Reading a nanobody interface, one mutation at a time

The target is a polymerase nucleotidyl transferase domain-containing protein from Spirochaetota, and the sequence shown may be only one domain of it. Enzymes of this family transfer nucleotides. The binder is a nanobody.

Target sequence: MDINIADYSRTIKTILKHQLKTMILFGSRARGDFNPDSDYDFLIVLKHKEESLLDKIKNSQLDFLNQYDLLASCLVLDESEWKEEQKYPLGKNILKEGKIL
Starting nanobody: QVQLQESGGGLVQPGGSLRLSCAASGRTGFIFSMSWFRQAPGKEREFVATARRLLGRTFYADSVQGRFTVSRDNAKNTVYLQMNSLKPEDTAVYYCAIKVIDDDLRSTEYWGQGTQVTVSS

Here is the predicted structure of the unmutated complex.
Amino acid sequence: MDINIADYSRTIKTILKHQLKTMILFGSRARGDFNPDSDYDFLIVLKHKEESLLDKIKNSQLDFLNQYDLLASCLVLDESEWKEEQKYPLGKNILKEGKIL
Amino acid sequence: QVQLQESGGGLVQPGGSLRLSCAASGRTGFIFSMSWFRQAPGKEREFVATARRLLGRTFYADSVQGRFTVSRDNAKNTVYLQMNSLKPEDTAVYYCAIKVIDDDLRSTEYWGQGTQVTVSS
């Protein structure tokens, strides 16, 4: 596993703990067809979408950028939103190609 | 609105050198990366090189490593590609691309029109 993916996953799990239901890497980094400038695309599924948790996630993205010069693109959904998303192309692609972290 | 203008392409003999430039103008905001891609006839567009804004990192495709050098001038919002030891397989349209990020860390890519590089005897 890419060390950057492992480190970011650990960070998210540490700051979100029991509020985190699942975390999935998707996009080119999950498929293997990325280039060095490709973003890291993450799905973060929360038990409840609270503003304080969204702020923590944004701060973690800023830290990732400032410390590693990398972009984490985080799609943040609650469980019902994730279930609904699975009916559409993006959610279907995440189910097909995503890597559970 | 962001506009990209590539220049410096042309015809060169194998082993020769060219220097490409790409200037970004308009309301660019925070430019995370400035990159070069290329597309040869009948092939898919491929990554060549990128220059990151933070930490000054550069990255290259394996096919150009050691021969090409990417650099950027943040004051001029300009990226350069120094191409040395050119080979016929380097013949392609070269595209400049920039990735701009907003306050929510959402990225937008802008692409130039391309500049032709032809390497032949």
């Amino acid at each position: 596993m890419d060390i950057n993916i492992a480190d970011y996953s650990r960070t998210i799990k540490t700051i979100l703990k029991h509020q985190l239901k699942t975390m999935i890497l998707f996009g080119s980094r999950a498929r293997g067809d990325f280039n060095p400038d490709s973003d890291y695309d993450f799905l973060i599924v929360l038990k409840h979408k609270e503003e304080s948790l969204l702020d923590k996630i944004k701060n973690s993205q800023l830290d990732f950028l400032n410390q590693y010069d990398l972009l984490a693109s985080c799609l943040v959904l609650d469980e019902s939103e994730w279930k609904e998303e699975q009916k559409y192309p993006l959610g279907k692609n995440i189910l097909k190609e995503g890597k559970i972290l | 609105q962001v506009q990209l203008q590539e220049s410096g392409g042309g015809l060169v003999q194998p082993g020769g050198s060219l220097r490409l430039s790409c200037a970004a103008s308009g309301r660019t905001g925070f430019i995370f990366s400035m990159s070069w891609f290329r597309q040869a006839p009948g092939k898919e567009r491929e990554f060549v090189a990128t220059a990151r804004r933070l930490l000054g990192r550069t990255f290259y495709a394996d096919s150009v490593q050691g021969r090409f050098t990417v650099s950027r001038d943040n004051a001029k919002n300009t990226v350069y590609l120094q191409m040395n030891s050119l080979k016929p397989e380097d013949t392609a349209v070269y595209y400049c691309a920039i990735k701009v990020i907003d306050d929510d860390l959402r990225s937008t890519e802008y692409w130039g029109q391309g500049t032709q590089v032809t390497v032949s005897s």

Every structure here is a model, and every verdict on binding is computed from such models, not measured; whether any of these designs really binds is unknown. Residues are numbered sequentially along each chain, not by an antibody scheme.

How does the starting design sit? Its three binding loops cover an acidic loop of the target (N35 to D39), a second loop (D69 to L71) and the helix leading up to it. From the binder's CDR1, F32 lies against the target's L65 and L71. From CDR2, R52 pairs with the target's D37. From CDR3, K99 forms salt bridges with the target's D37 and D39, while L105 rests on the helix. Each variant below changes the best design so far, called the parent, and replaces it only if predicted affinity increases.

(1) Q: Binder residue L55, in CDR2, rests its greasy side chain against the target's D69. What does L55S do?
A: Predicted affinity increases, and S55 is carried forward in a new parent. The serine now hydrogen-bonds to the target's D69, while F32 and L54 of the binder let go of that same residue. A likely reason is polarity: a small hydroxyl suits an acid better than a hydrocarbon does.

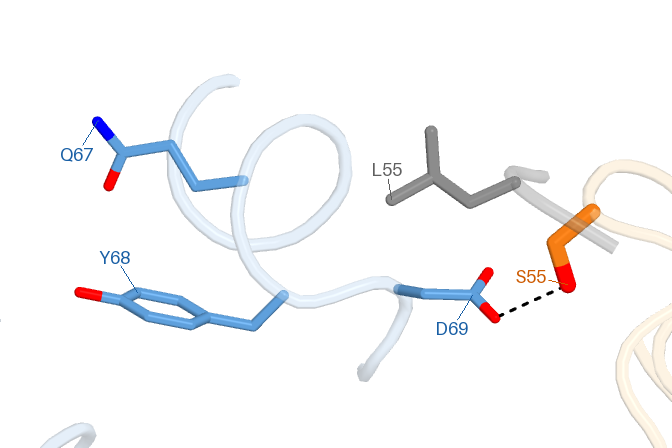
L55S in close-up, with the old side chain gray, the new one orange, and the target's Q67, Y68 and D69 blue. The close-ups each come from a single predicted structure, whose polar contacts are dashed; the text follows the consensus of the predictions, so the two can differ.

(2) Q: Binder R52, also in CDR2, forms salt bridges with the target's D37 and D69 and hydrogen-bonds to the backbone of P36 and D69. What follows from R52W?
A: Predicted affinity decreases sharply, so R52 stays. W52 lies against the target's P36, D37 and D69 and keeps a hydrogen bond to the D69 backbone, but it has no charge to offer the two acids. In this setting, its broad ring apparently does not make up for that.

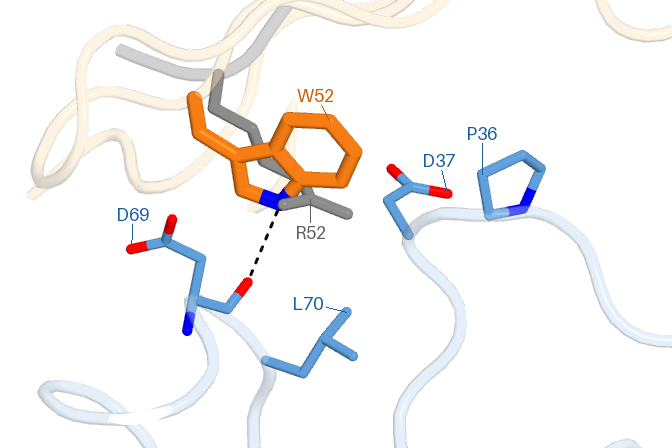
R52W beside the target's P36, D37, D69 and L70.

(3) Q: Two CDR3 mutations arrive together, I101L + S107Y. In the parent, I101 touches the target's L71 and S107 hydrogen-bonds to the target's D39. How does the pair fare?
A: A large decrease in predicted affinity; the parent is kept. L101 still meets the target's L71, whereas Y107 leans on D39 and L71 without the serine's hydrogen bond. Tyrosine's bulk may be the problem, but the pair alone cannot show which mutation is to blame.

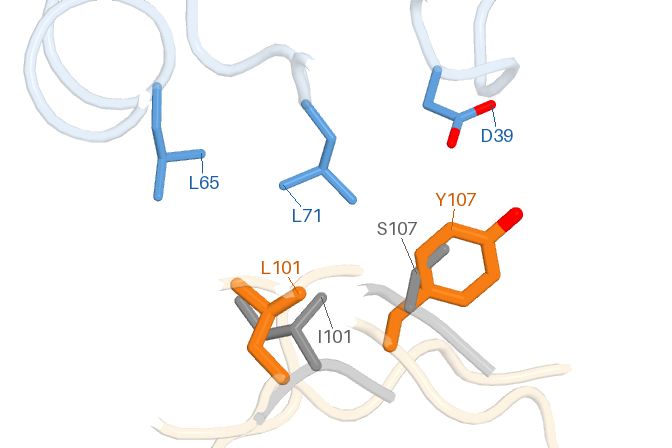
I101L and S107Y near the target's D39, L65 and L71.

(4) Q: Binder L105, in CDR3, sits on the target's helix against Q61 and L62, with K58 close by. Is L105D a fair exchange?
A: It is not, by these predictions: affinity drops steeply and L105 remains. D105 makes only slight contact with the target's K58 and L62. The probable reason is that a short, charged side chain cannot replace leucine's greasy surface, even with a lysine nearby.

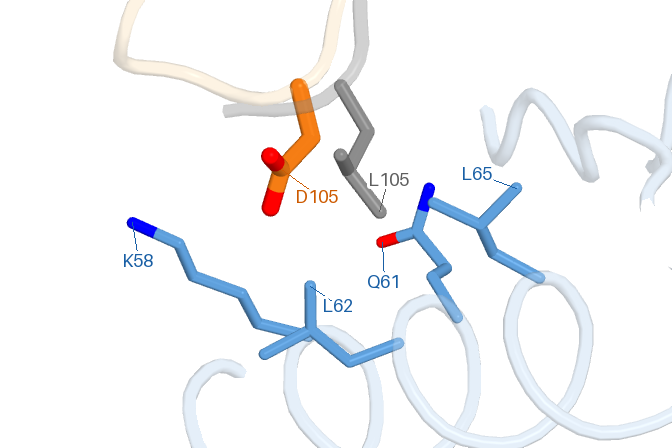
L105D over the target's K58, Q61, L62 and L65.

(5) Q: Binder S33, in CDR1, hydrogen-bonds to the target's D37, in a strongly acidic neighbourhood. What does S33R bring?
A: Much lower predicted affinity, and the parent stands. R33 does form salt bridges with the target's D37 and D39, yet R52 of the binder loses its own with D37 and D69. One plausible reading is that a third positive side chain crowds a spot already served by R52 and K99.

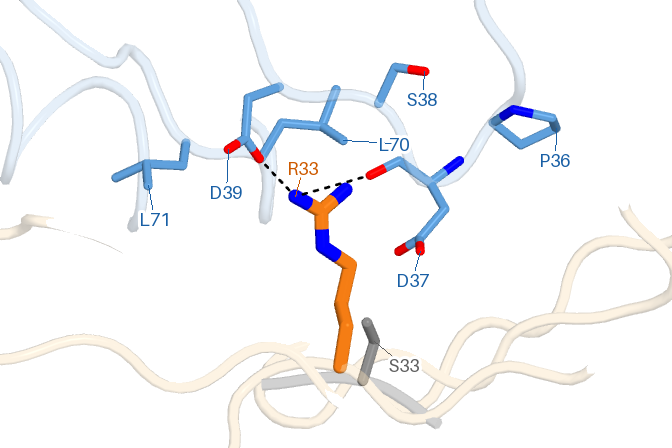
S33R among the target's P36, D37, S38, D39, L70 and L71.

(6) Q: F32L + D104E joins a CDR1 mutation to a CDR3 one. F32 lies on the target's L65 and L71; D104 forms a salt bridge with the target's K58. What changes?
A: Predicted affinity stays about level, so the parent is not replaced. L32 keeps L65 but not L71, and E104 keeps the salt bridge with K58. Both swaps preserve character, greasy for greasy and acid for acid, which may be why they are tolerated together. Binder R52 loses its modelled salt bridges here too, so that loss alone need not be costly.

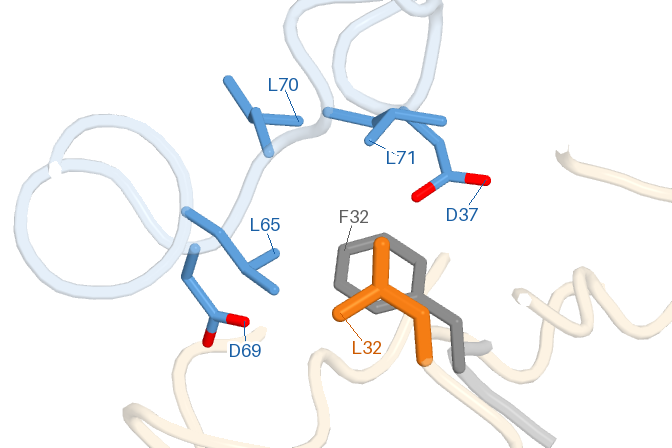
F32L beside the target's D37, L65, D69, L70 and L71.

(7) Q: Binder K99, in CDR3, forms salt bridges with the target's D37 and D39 and hydrogen-bonds to the D37 backbone. Does K99R, which keeps the charge, behave the same way?
A: No, predicted affinity falls by a large margin, and K99 is retained. R99 holds both salt bridges and adds contact with the target's L71, but loses the hydrogen bond to the D37 backbone. Charge is evidently not the whole story; arginine's larger head group may fit less well.

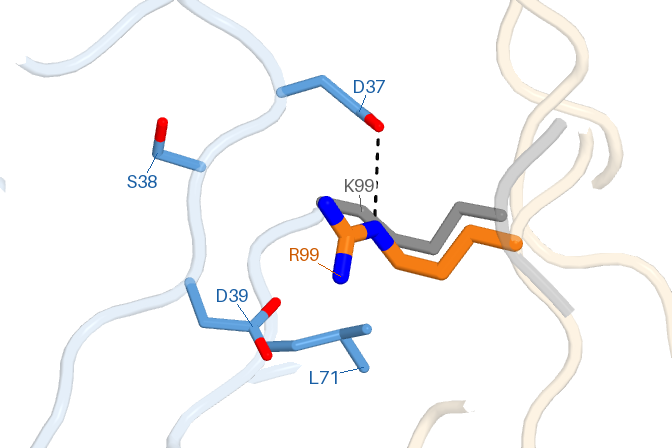
K99R facing the target's D37, S38, D39 and L71.

(8) Q: Binder F59, in CDR2, lies against the target's P36. What does the added hydroxyl of F59Y do?
A: Very little: predicted affinity is essentially unchanged, and the parent keeps F59. Y59 touches P36 just as before. The aromatic ring is common to both residues and probably does the work.

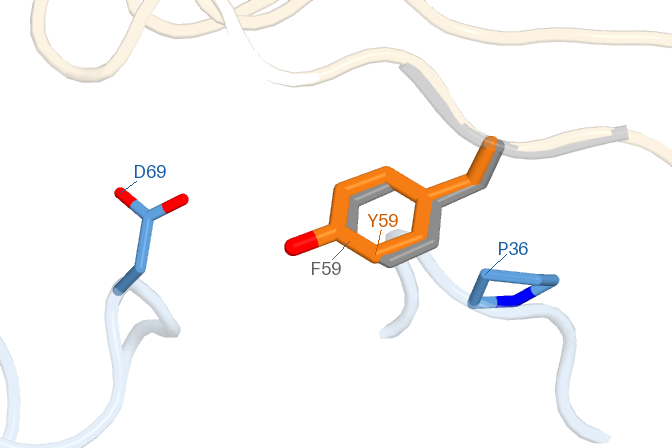
F59Y next to the target's P36 and D69.

(9) Q: K99S + D104E alters two charged CDR3 residues. K99 pairs with the target's D37 and D39, D104 with the target's K58. What becomes of them?
A: Predicted affinity decreases heavily; neither mutation is adopted. The model cannot place S99 or E104 with any certainty, so no new contacts can be read. Serine has no positive charge for the two acids, a likely cause, particularly as D104E was tolerated alongside F32L.

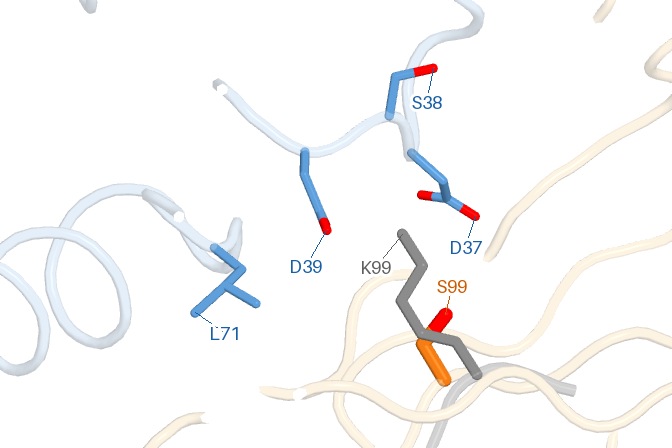
K99S by the target's D37, S38, D39 and L71.

(10) Q: Now K99 changes alone, by K99N. The lysine's salt bridges with the target's D37 and D39 are at stake again. Can a neutral, polar side chain stand in?
A: Apparently not, since predicted affinity again drops far below the parent's, which keeps K99. The position of N99 is too uncertain to list contacts. With no second mutation to share the blame, the result fits the idea that this site needs a positive charge.

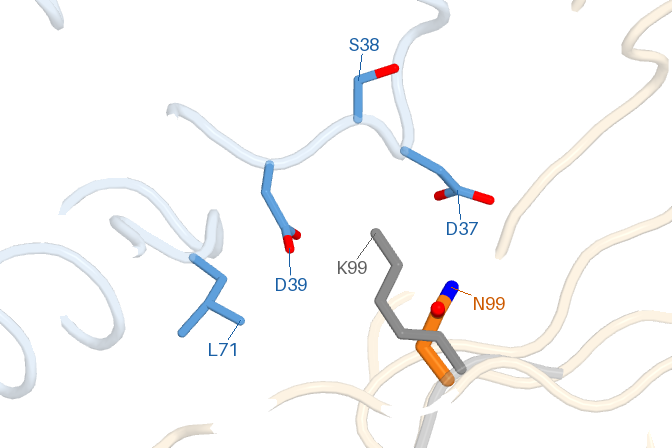
K99N at the target's D37, S38, D39 and L71.

(11) Q: F59L + I101F trades one greasy residue for another at two sites. F59 touches the target's P36, and I101 the target's L71. Does greasiness suffice?
A: Not in this pair: the decrease in predicted affinity is large, and both original residues stay. Neither new side chain is placed reliably, so the contacts do not explain the result. Shape may matter as well as greasiness, but the two effects cannot be separated.

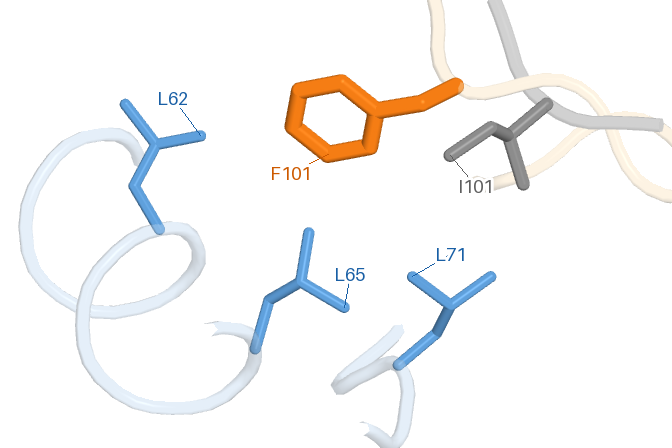
I101F near the target's L62, L65 and L71.

(12) Q: R52W returns, this time with F32Y. F32 lies on the target's L65 and L71, and R52 holds salt bridges with the target's D37 and D69. What does the pair do?
A: Predicted affinity increases, and Y32 and W52 both enter a new parent. Y32 keeps L65 and L71 and adds a hydrogen bond to the target's D39; W52 now lies on D69 and L70. The tyrosine hydroxyl, polar where phenylalanine has none, may help. Since R52W with F32 did badly, the setting matters, but F32Y was never tried alone.

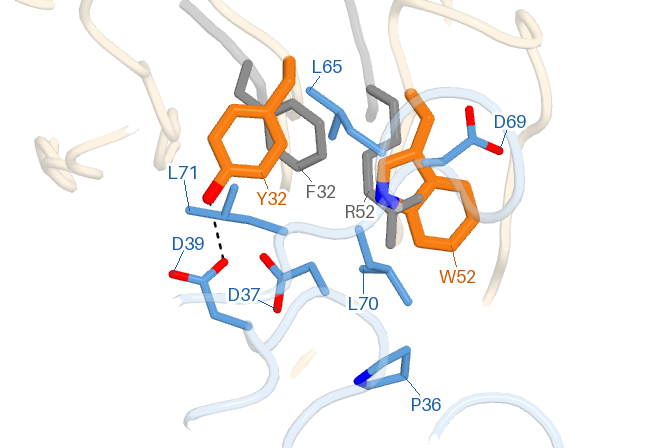
F32Y and R52W with the target's P36, D37, D39, L65, D69, L70 and L71.

(13) Q: I101L + D102T changes neighbours in CDR3. I101 touches the target's L71, while D102 has no steady contact with the target. What is the effect?
A: There is a gain in predicted affinity, and the parent now carries L101 and T102. L101 still meets L71, and T102 only grazes the target's K58. Elsewhere, the binder's F47 and T50 gain contact with the target's D37. These small shifts do not clearly explain the gain, nor say which mutation matters. They do show that L101 can sit in a good design, which turns suspicion in the earlier I101L pair towards S107Y.

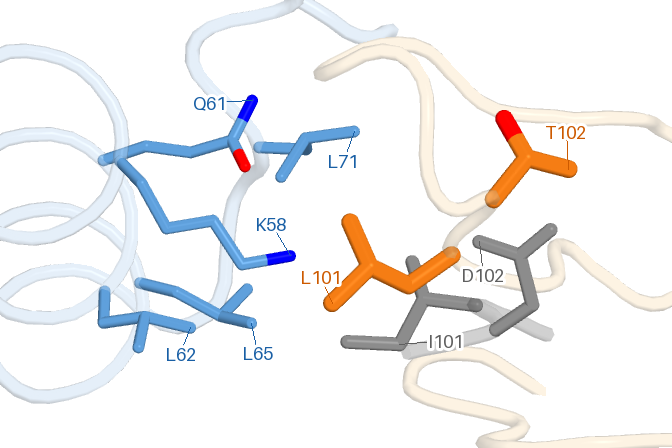
I101L and D102T around the target's K58, Q61, L62, L65 and L71.

(14) Q: L54Y + L105H pairs CDR2 with CDR3. Binder L54 lies on the target's L65 and N66; L105 touches the target's I57, K58, Q61 and C74 and has backbone hydrogen bonds to Q61 and C74. What happens?
A: Predicted affinity falls steeply, and both leucines remain. Y54 still reaches L65 and N66. H105 keeps the old contacts and adds the target's L54 and V76, so the contact list does not explain the loss. Histidine's polarity may suit this greasy patch poorly, though L54Y could equally be at fault.

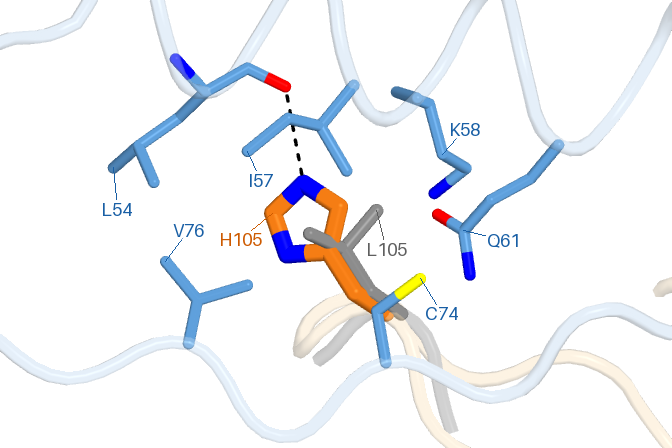
L105H amid the target's L54, I57, K58, Q61, C74 and V76.

(15) Q: Y32H + W52K revisits two sites. Y32 hydrogen-bonds to the target's D39 and lies on L65 and L71; W52 covers the target's D69 and L70. Where does this lead?
A: To a much lower predicted affinity, so Y32 and W52 stay. K52 gains a salt bridge with the target's D37, but H32 touches only D69, and the contacts with L65, L70 and L71 are gone. One added charge probably does not repay that lost greasy contact; the pair hides each mutation's share.

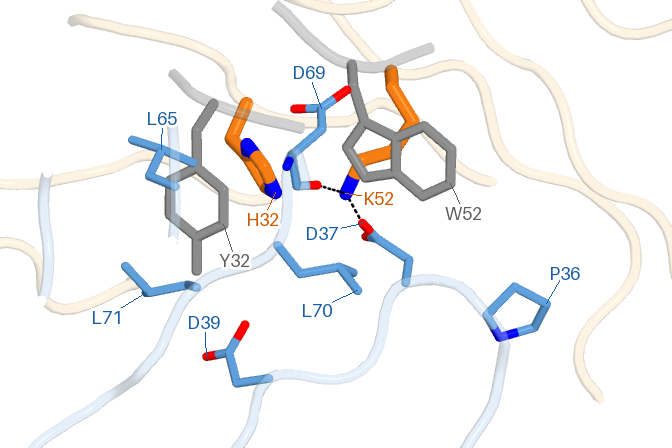
Y32H and W52K against the target's P36, D37, D39, L65, D69, L70 and L71.

(16) Q: L54H + S55G changes adjacent CDR2 residues. L54 lies on the target's L65 and N66, while S55 hydrogen-bonds to the target's D69 through both side chain and backbone. How does the binder respond?
A: Predicted affinity decreases greatly, and the parent is unchanged. H54 finds hydrogen bonds at the target's N66 and D69 but leaves L65, and G55 has no steady contact. Glycine has no side chain with which to replace serine's hydrogen bond, a likely part of the loss, though L54H is not isolated.

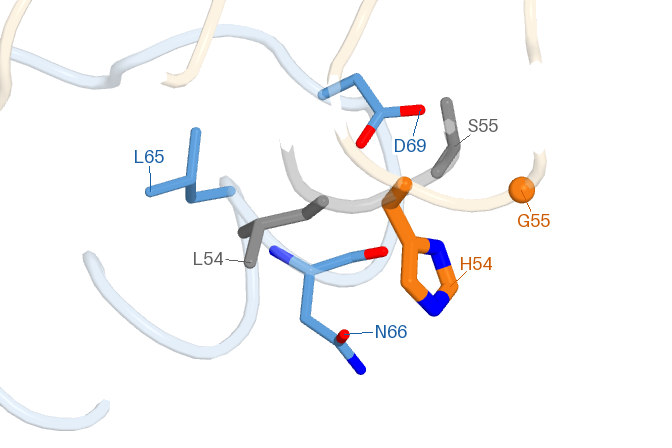
L54H and S55G by the target's L65, N66 and D69.

The last parent is therefore the overall best, with a predicted affinity far above that of the starting design. It carries F32Y, R52W, L55S, I101L and D102T.

Final nanobody: QVQLQESGGGLVQPGGSLRLSCAASGRTGFIYSMSWFRQAPGKEREFVATAWRLSGRTFYADSVQGRFTVSRDNAKNTVYLQMNSLKPEDTAVYYCAIKVLTDDLRSTEYWGQGTQVTVSS

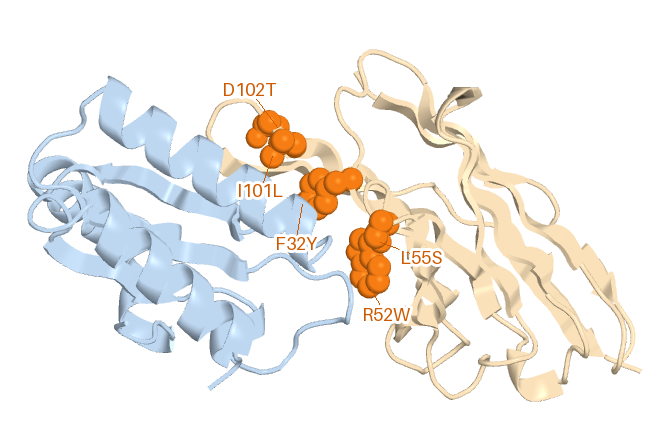
The whole final complex, with the target pale blue, the binder pale orange, and the side chains that differ from the start shown as orange spheres.

What does this target want from a binder? Facing its acidic loop, the predictions favor lysine at binder position 99: arginine and asparagine each fail alone, and serine fails in a pair. More positive charge is not automatically better, as S33R shows. Facing D69, they favor a small hydrogen-bonding serine at 55 over leucine; glycine appears only in a losing pair.

Over the target's L65, L70 and L71, tyrosine at 32 and tryptophan at 52 do well together. Tryptophan with phenylalanine at 32 does not, so these two sites are best designed jointly. Leucine at 101 is acceptable there too, at least beside T102. On the helix, 105 should stay greasy: aspartate fails alone, histidine only in a pair. Leucine at 54 is the safe choice, though its replacements were never tested singly. An aromatic ring at 59 suits P36, with phenylalanine and tyrosine about equal.

What should be avoided? Acid at 105, loss of the lysine at 99, and probably bulk at 107, where S107 hydrogen-bonds to the target's D39 in the final model. One open question remains in that model: the binder's E109 sits close to the target's D37, like charge near like charge, and no variant tests it.